# Fitting an antibody Fv to an ArsR family regulator

The starting design is an antibody Fv set against a mostly helical patch of a bacterial ArsR family transcriptional regulator.

Target: MDAAEAIAEKADIAADFMSGLANVHRLRILCELAQGERSVTAIIEATGIAQTSVSQHLAKLKKEGIVDFRREHRTLHYFIADPAVVDIMAILYTKFCKA

Starting design: VH: DVQLQESGPSLVKPSQTLSLTCSVTGDVSKVVPLSWIRKFPGNRLEYMGFVLLMGQKYYNPSLKSRISITRDTSKNQYYLDLNSVTTEDTATYYCANLLYGYWGQGTLVTVSA VL: DIVLTQSPATLSVTPGNSVSLSCRASQSVDSALHWYQQKSHESPRLLIKYASILQSGIPSRFSGSGSGTDFTLSINSVETEDFGMYFCQQSKTYPLTFGGGTKLEIK

The two are predicted to dock like this:
Amino acid sequence: MDAAEAIAEKADIAADFMSGLANVHRLRILCELAQGERSVTAIIEATGIAQTSVSQHLAKLKKEGIVDFRREHRTLHYFIADPAVVDIMAILYTKFCKA
Amino acid sequence: DVQLQESGPSLVKPSQTLSLTCSVTGDVSKVVPLSWIRKFPGNRLEYMGFVLLMGQKYYNPSLKSRISITRDTSKNQYYLDLNSVTTEDTATYYCANLLYGYWGQGTLVTVSA
Amino acid sequence: DIVLTQSPATLSVTPGNSVSLSCRASQSVDSALHWYQQKSHESPRLLIKYASILQSGIPSRFSGSGSGTDFTLSINSVETEDFGMYFCQQSKTYPLTFGGGTKLEIK
């Protein structure tokens, strides 16, 4: 079974996964995390997205297994935890950001 | 297509730093994430870590305080440094992109007094 | 770490016969399980991604199946060029891990 046939058979699952990524704010958060681990404060400062919105997006991404955090004292450092998402971010960078 | 090639010393003494270079030619957009993998005698493979063009790095916790993966995008080169090596670090080292399945030919590094 | 256990360690087969190689994960990896072939003095060659997706340029006699914890690589009508090592690899979680390998050799 090639890749196109596999995705067609699982289209509803794939669409749900893609909808988790298909948000401008979540993609900007993931772009920050693709540069290294970040605290919530660092994400807010880099993106300019309101704190409550960043927190809600991070919670959604964590629930879906896309990001996780490690605790250092009282600070949570988020990172991209899903290897498939690491690959997707590399493709998106190559396609849209590398001139 | 992409070509990956590892280079560096084939013999390193215990306690020294093992330093390898991965040189990339061809379609350089298809090498990231750039990973390092090693194969021990006896055919056991160990994933060491990756680096992205944007800068994110991952290091296997089994190696975390000893490993550094870096890059020079102007030279299309990626680097592996492994500190404080022992004979247990003797292995064939590969650089690879696992998304597309591109691997270098591998380089055997022997750690011996 | 997710441990991948491959069996058998060695599989002897007469060319023309079919074989199945097993990979069992210590916890579910969903379908994020991939198969490589490595012949002597060569680098690994990606055969199958995501349990069952045959890669471009790989002969159709190779196929993969399974999900969760139990995975199978099947080779129908083994040819002499198929002898070598076969590894499974999971990409569900970091660190990525490999199985111990199955050596496919001529009987």

Structures and binding changes alike are computed from modelled interfaces, not measured. Binder residues are marked HC (heavy chain) or LC (light chain), and unmarked residues belong to the target. Numbering runs sequentially along each chain.

CDR-H2 spans the target from Cys31, Ala34 and Gln35 to Val86, Tyr93 and Lys98. CDR-H1 meets Thr94, CDR-H3 lies against Asp87 and Ile91, CDR-L3 covers Pro83 and Val86, and CDR-L2 reaches the target's N-terminus. Each mutant is compared with the current lead, initially this design.

## The loops around Pro83 and Asp87

Problem: HC Pro33 grazes Val86, Asp87 and Ala90, while HC Leu99 packs against Asp87 and Ile91. Could HC Pro33 to Asn with HC Leu99 to His boost predicted binding?

Solution: No, it is expected to stay level, and the lead stands. Both polar replacements touch the target only lightly. HC Val32 now meets Ala90, perhaps offsetting the lost packing.

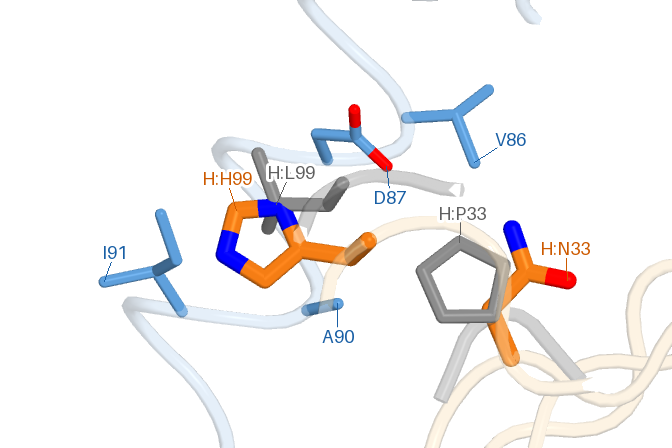
HC Leu99 to His and HC Pro33 to Asn near Val86, Asp87, Ala90 and Ile91, with old side chains gray, new ones orange and target residues blue. The close-ups each come from a single predicted structure, whose polar contacts are dashed; only those that persist from model to model count as bonds in the text.

Problem: LC Ile53 rests on Asp2, Ala3 and Ala6, and LC Thr93 brushes Pro83. With LC Ile53 to Ser and LC Thr93 to Val, does the mutant bind more tightly in the model?

Solution: No, it is predicted to bind about as tightly, so neither is kept. LC Ser53 lets go of the target and LC Val93 still brushes Pro83. The N-terminal contact may be dispensable, or a new salt bridge from HC Asp27 to Lys98 may compensate.

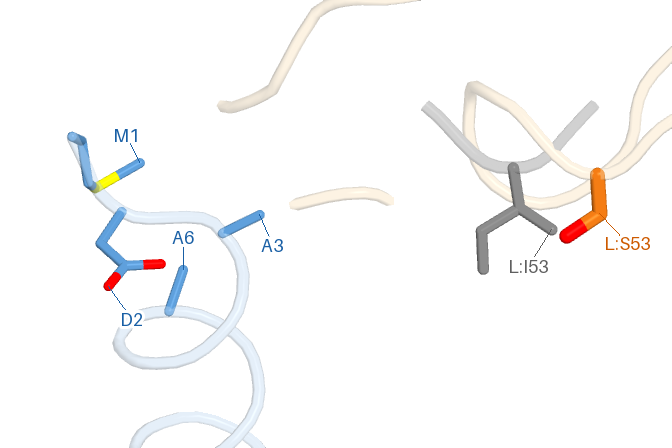
LC Ile53 to Ser beside Asp2, Ala3 and Ala6.

Problem: HC Met54 touches Cys31, Ala34, Gln35 and Tyr93, and LC Tyr94 covers Pro83 and Val86. Say we engineer HC Met54 to Phe and LC Tyr94 to Phe. Gain, loss or no real change?

Solution: A predicted loss. LC Phe94 keeps its contacts and adds Ala81, but HC Phe54 retains only Tyr93. A rigid ring may fit here less well than flexible methionine.

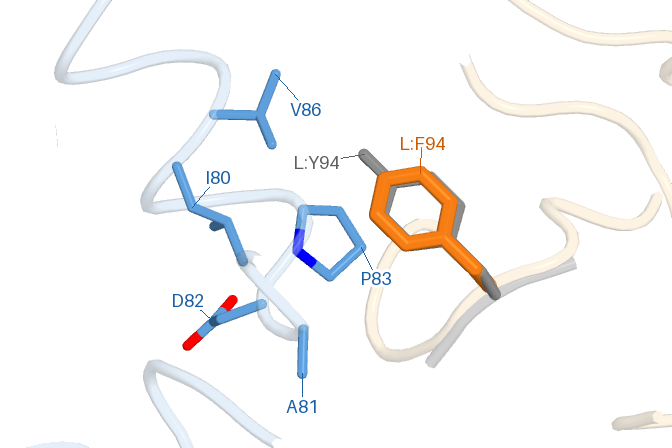
LC Tyr94 to Phe beside Ala81, Pro83 and Val86.

## The CDR-H2 turn and neighboring loops

Problem: HC Gly55 skims Ala34 and Gln35, and LC Ser91 skims Pro83. Do HC Gly55 to Tyr and LC Ser91 to Arg make the modelled association less stable?

Solution: Yes, it is predicted to weaken, even though LC Arg91 forms a salt bridge with Asp87. HC Tyr55 makes little contact, and HC Gln56 loses its backbone hydrogen bond to Ala34 while gaining a bond to Ile80. The turn may have shifted unfavorably.

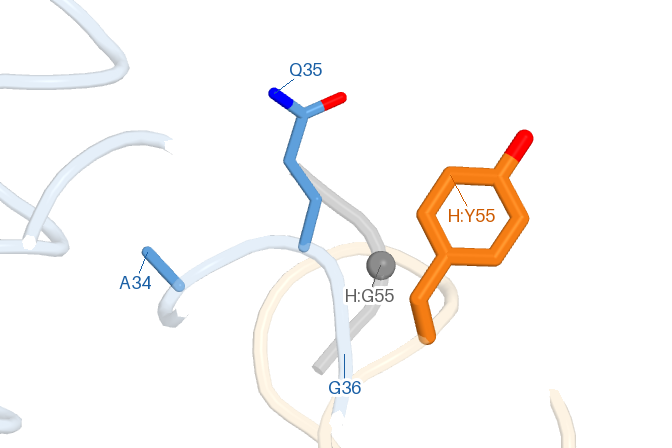
HC Gly55 to Tyr near Ala34, Gln35 and Gly36.

Problem: LC Lys92 just reaches Pro83, while LC Tyr94 packs on Pro83 and Val86. What do LC Lys92 to Met and LC Tyr94 to Val do to predicted affinity?

Solution: They lower it sharply, leaving no reliable pose. Valine is plausibly too short to replace the ring, though either substitution could be responsible.

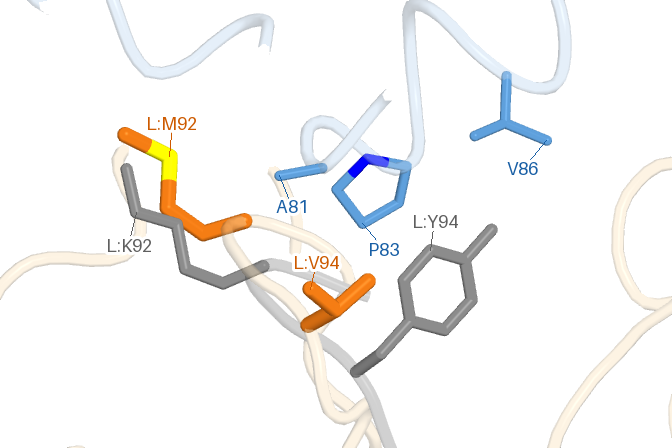
LC Tyr94 to Val and LC Lys92 to Met near Ala81, Pro83 and Val86.

Problem: HC Gln56 bonds backbone to backbone with Ala34 and packs against Ala34 and Gln35. LC Tyr50 grazes Ala84. Could HC Gln56 to Asn with LC Tyr50 to Phe strengthen binding?

Solution: No, predicted binding falls steeply, and the binder's placement becomes uncertain. The shorter asparagine may lack the necessary reach, but there are no dependable contacts to check.

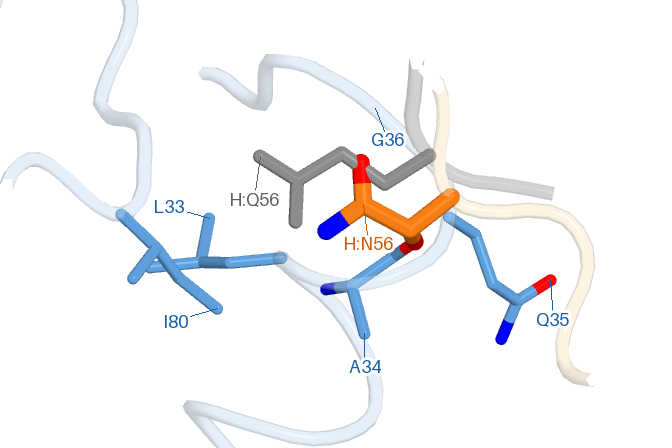
HC Gln56 to Asn near Ala34, Gln35 and Ile80.

Problem: HC Gly55 and HC Gln56 both face Ala34 and Gln35. Does the mutant with HC Gly55 to Glu and HC Gln56 to Met bind more tightly than the current lead?

Solution: No, it is predicted to bind about equally and is not kept. HC Glu55 hardly touches Gln35. HC Met56 adds packing on Ile80 but loses the backbone bond, possibly an even trade.

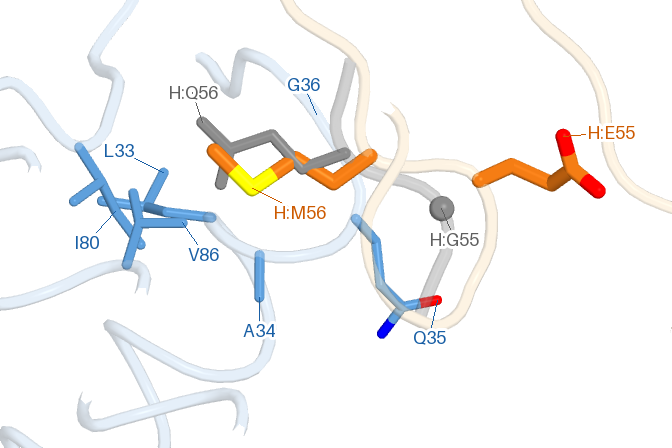
HC Gln56 to Met and HC Gly55 to Glu near Ala34, Gln35 and Ile80.

Problem: HC Pro33 lightly touches Val86, Asp87 and Ala90, as HC Gly55 does Ala34 and Gln35. Say we introduce HC Pro33 to Ile and HC Gly55 to Ile. Gain, loss or neither?

Solution: A loss, in the model. HC Ile55 packs on Gln35, but HC Met54 loses that contact. HC Ile33 only grazes Val86, and HC Leu52 comes off it. The branched side chains may displace their neighbors.

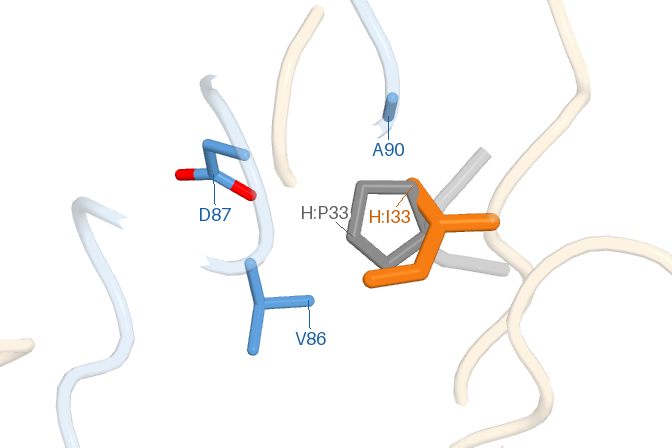
HC Pro33 to Ile beside Val86, Asp87 and Ala90.

Problem: HC Ser29 sits against Thr94, and HC Tyr100 brushes Ile91. Do HC Ser29 to Asn and HC Tyr100 to Lys destabilize the complex?

Solution: Yes, it is predicted to be less stable, and no convincing pose emerges. Lysine may be a poor neighbor for nonpolar Ile91, but the cause is unresolved.

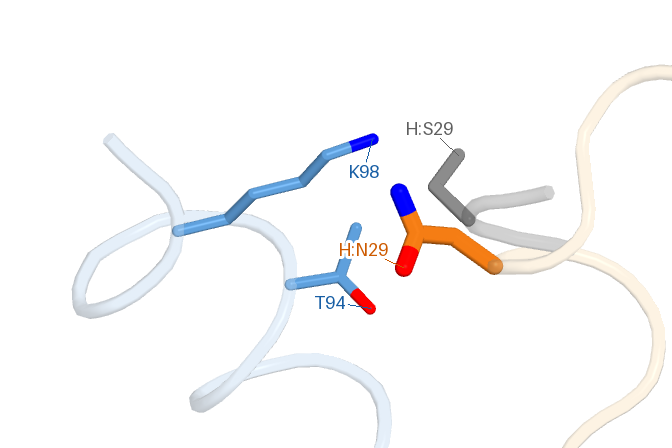
HC Ser29 to Asn near Thr94 and Lys98.

Problem: HC Gly55 lies at the edge of Ala34 and Gln35, and LC Tyr50 at the edge of Ala84. How do HC Gly55 to Phe and LC Tyr50 to Asp affect affinity?

Solution: They lower predicted affinity and leave the docking uncertain. The ring might strain the turn, or the new negative charge might repel Asp87.

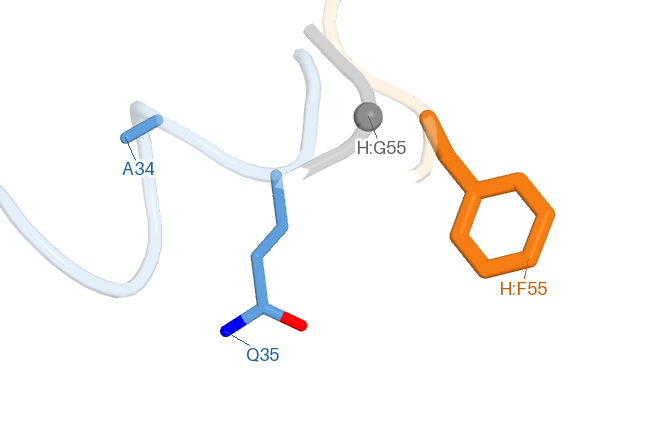
HC Gly55 to Phe, overlaid on the current lead's pose, beside Ala34 and Gln35.

Problem: HC Met54 spans Cys31, Ala34, Gln35 and Tyr93, and HC Gln56 holds Ala34 and Gln35. Could HC Met54 to Ile with HC Gln56 to Met boost binding?

Solution: No, predicted binding stays level, so the starting design still leads. HC Met56 keeps the backbone bond and trades Gln35 for Ile80 and Val86, while HC Ile54 loses Cys31. These changes may cancel.

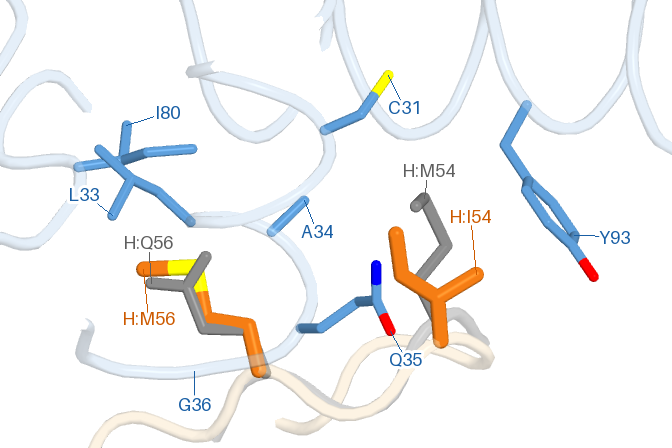
HC Gln56 to Met and HC Met54 to Ile near Cys31, Ala34, Ile80 and Tyr93.

## The helical face from Val86 to Tyr93

Problem: HC Leu52 packs only on Val86, and LC Ser52 grazes Met1. With HC Leu52 to Phe and LC Ser52 to Ala, does the mutant bind more tightly?

Solution: Yes, it is predicted to, and it becomes the current lead. HC Phe52 reaches Ala34, Val86, Met89 and Ala90, while LC Ala52 makes no lasting contact. The larger ring probably helps by filling nonpolar space between two target helices.

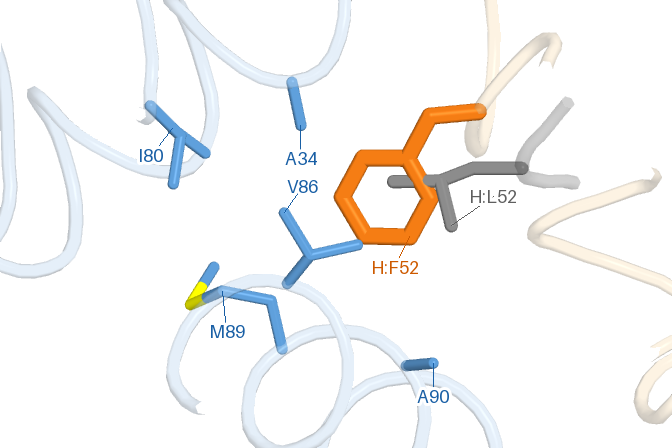
HC Leu52 to Phe among Ala34, Val86, Met89 and Ala90.

Problem: HC Pro33 now packs on Val86, and HC Gln56 packs against Ala34 and Ile80, hydrogen-bonding to both backbones. Say we make HC Pro33 to Leu and HC Gln56 to Met. Gain, loss or no real change?

Solution: A large predicted gain, and both are carried forward. HC Leu33 covers Val86 and Ala90, and HC Val32 settles on Ala90 and Tyr93. HC Met56 gives up the bond to Ile80 but keeps its packing and the bond to Ala34, adding Val86. Broader hydrophobic burial is the likely reason. Earlier mutants with HC Met56 stayed level, so any benefit from it may depend on HC Leu33 or HC Phe52.

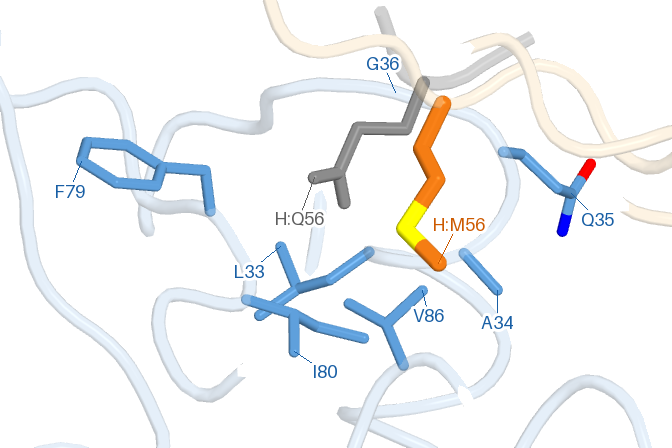
HC Gln56 to Met near Ala34, Ile80 and Val86.

Problem: HC Leu53 rests on Tyr93, and HC Leu99 on Asp87 and Ile91. Do HC Leu53 to Ile and HC Leu99 to Glu make the association less stable?

Solution: No, predicted stability is about the same, and the lead stands. HC Ile53 keeps Tyr93. HC Glu99 loses the packing and puts like charge near Asp87, a cost perhaps masked by HC Ile53 or a new hydrogen bond from HC Ser29 to Lys98.

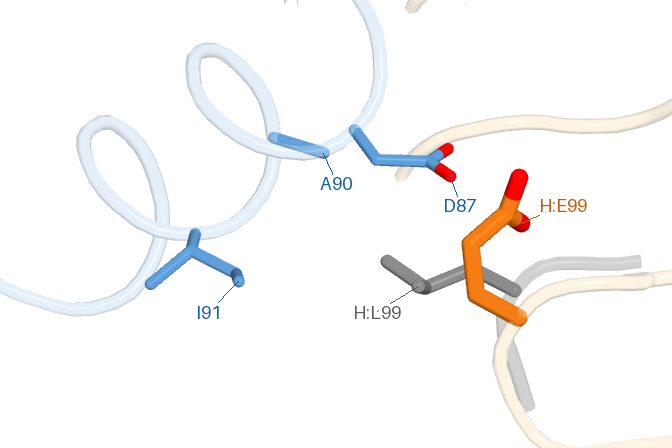
HC Leu99 to Glu beside Asp87, Ala90 and Ile91.

Problem: HC Leu53 packs against Tyr93, and LC Tyr50 now brushes Asp87. What do HC Leu53 to Ile and LC Tyr50 to Asn do to affinity?

Solution: They raise predicted affinity, giving a new lead. HC Ile53 stays on Tyr93 and LC Asn50 has no stable contact, so the contacts do not explain the gain.

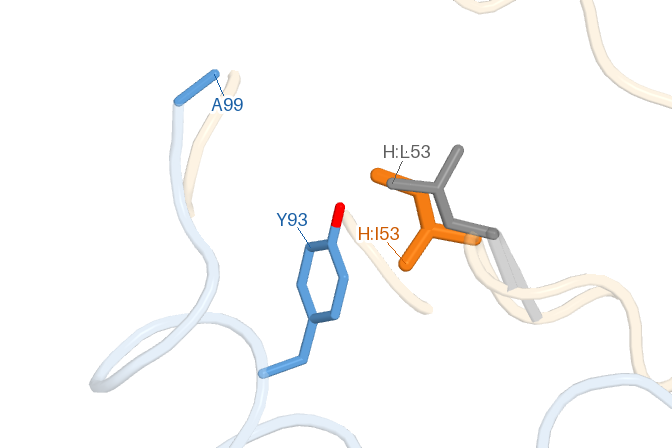
HC Leu53 to Ile near Tyr93 and Ala99.

Problem: HC Ser29 now only grazes Thr94, while HC Phe52 packs on Ala34, Met89, Ala90 and Tyr93. Could HC Ser29 to Ala with HC Phe52 to Leu boost binding?

Solution: No, the pair is predicted to reduce binding. HC Ala29 stays peripheral, HC Leu52 misses Met89 and Tyr93, and HC Met54 leaves Cys31 and Gln35 for Met89. This again suggests that the site prefers the ring.

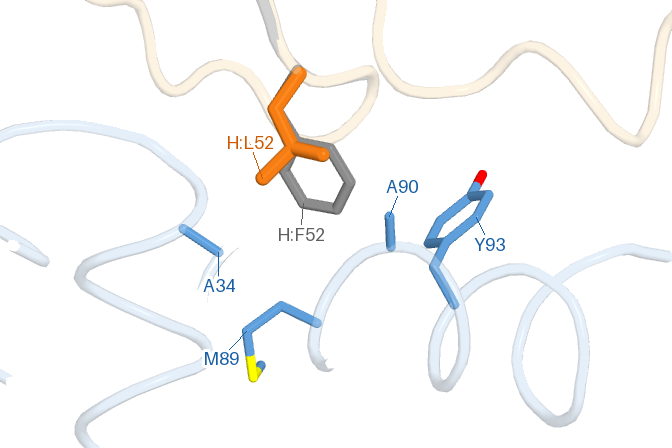
HC Phe52 to Leu among Ala34, Met89, Ala90 and Tyr93.

Problem: HC Gly55 skims Ala34 and Gln35, and LC Thr93 skims Pro83. Do HC Gly55 to Met and LC Thr93 to Ala give tighter binding than the current lead?

Solution: No, predicted binding is weaker. Neither adds real packing, and HC Met54 loses Cys31, perhaps because the turn shifts.

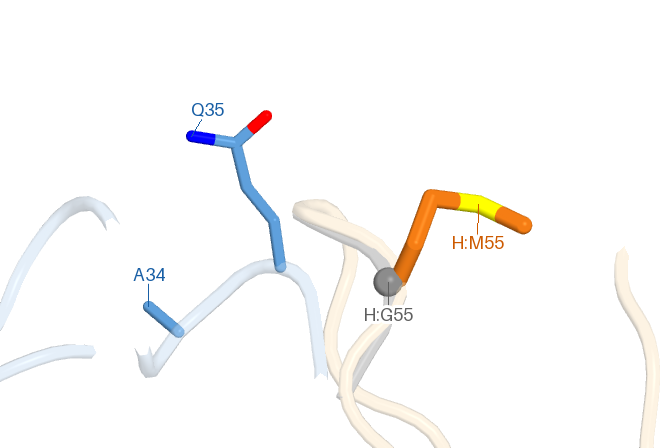
HC Gly55 to Met beside Ala34 and Gln35.

## What the target wants

The best design carries HC Leu33, HC Phe52, HC Ile53, HC Met56, LC Asn50 and LC Ala52. It is predicted to bind far better than the start, with a confidently modelled interface.

Final design: VH: DVQLQESGPSLVKPSQTLSLTCSVTGDVSKVVLLSWIRKFPGNRLEYMGFVFIMGMKYYNPSLKSRISITRDTSKNQYYLDLNSVTTEDTATYYCANLLYGYWGQGTLVTVSA VL: DIVLTQSPATLSVTPGNSVSLSCRASQSVDSALHWYQQKSHESPRLLIKNAAILQSGIPSRFSGSGSGTDFTLSINSVETEDFGMYFCQQSKTYPLTFGGGTKLEIK

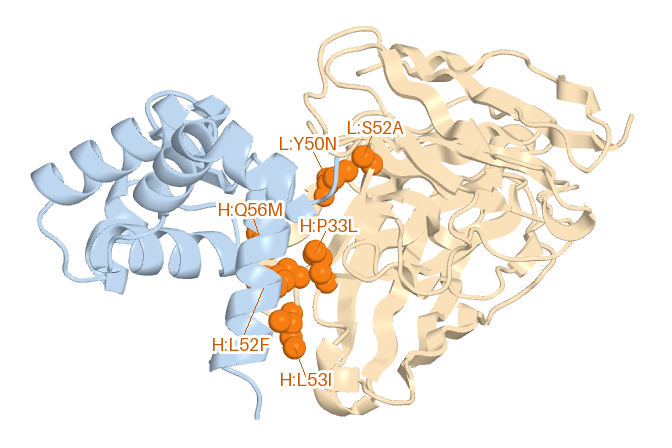
The final complex, with the target pale blue, the binder pale orange and side chains that differ from the start as orange spheres.

Because the substitutions came in pairs, individual preferences remain inferences. The predictions favor hydrophobic coverage of the surface formed by Ala34, Ile80, Val86, Met89, Ala90 and Tyr93. That means an aromatic ring at HC 52, leucine at HC 33, and aliphatic side chains at HC 32 and HC 53, with HC Phe50 also on Val86. Flexible methionines suit HC 54, which reaches Cys31, and HC 56, whose backbone bonds to Ala34. Pro83 is covered by the ring of LC Tyr94 and by LC Leu96, while HC Leu99 on Asp87 appears more tolerant of change.

The predictions favor keeping glycine at HC 55, where mutants with bulky hydrophobic residues fared worse and one with glutamate only held level. They also argue against shortening HC 56 or LC 94, placing a ring at HC 54, or counting on a new salt bridge in place of close nonpolar packing.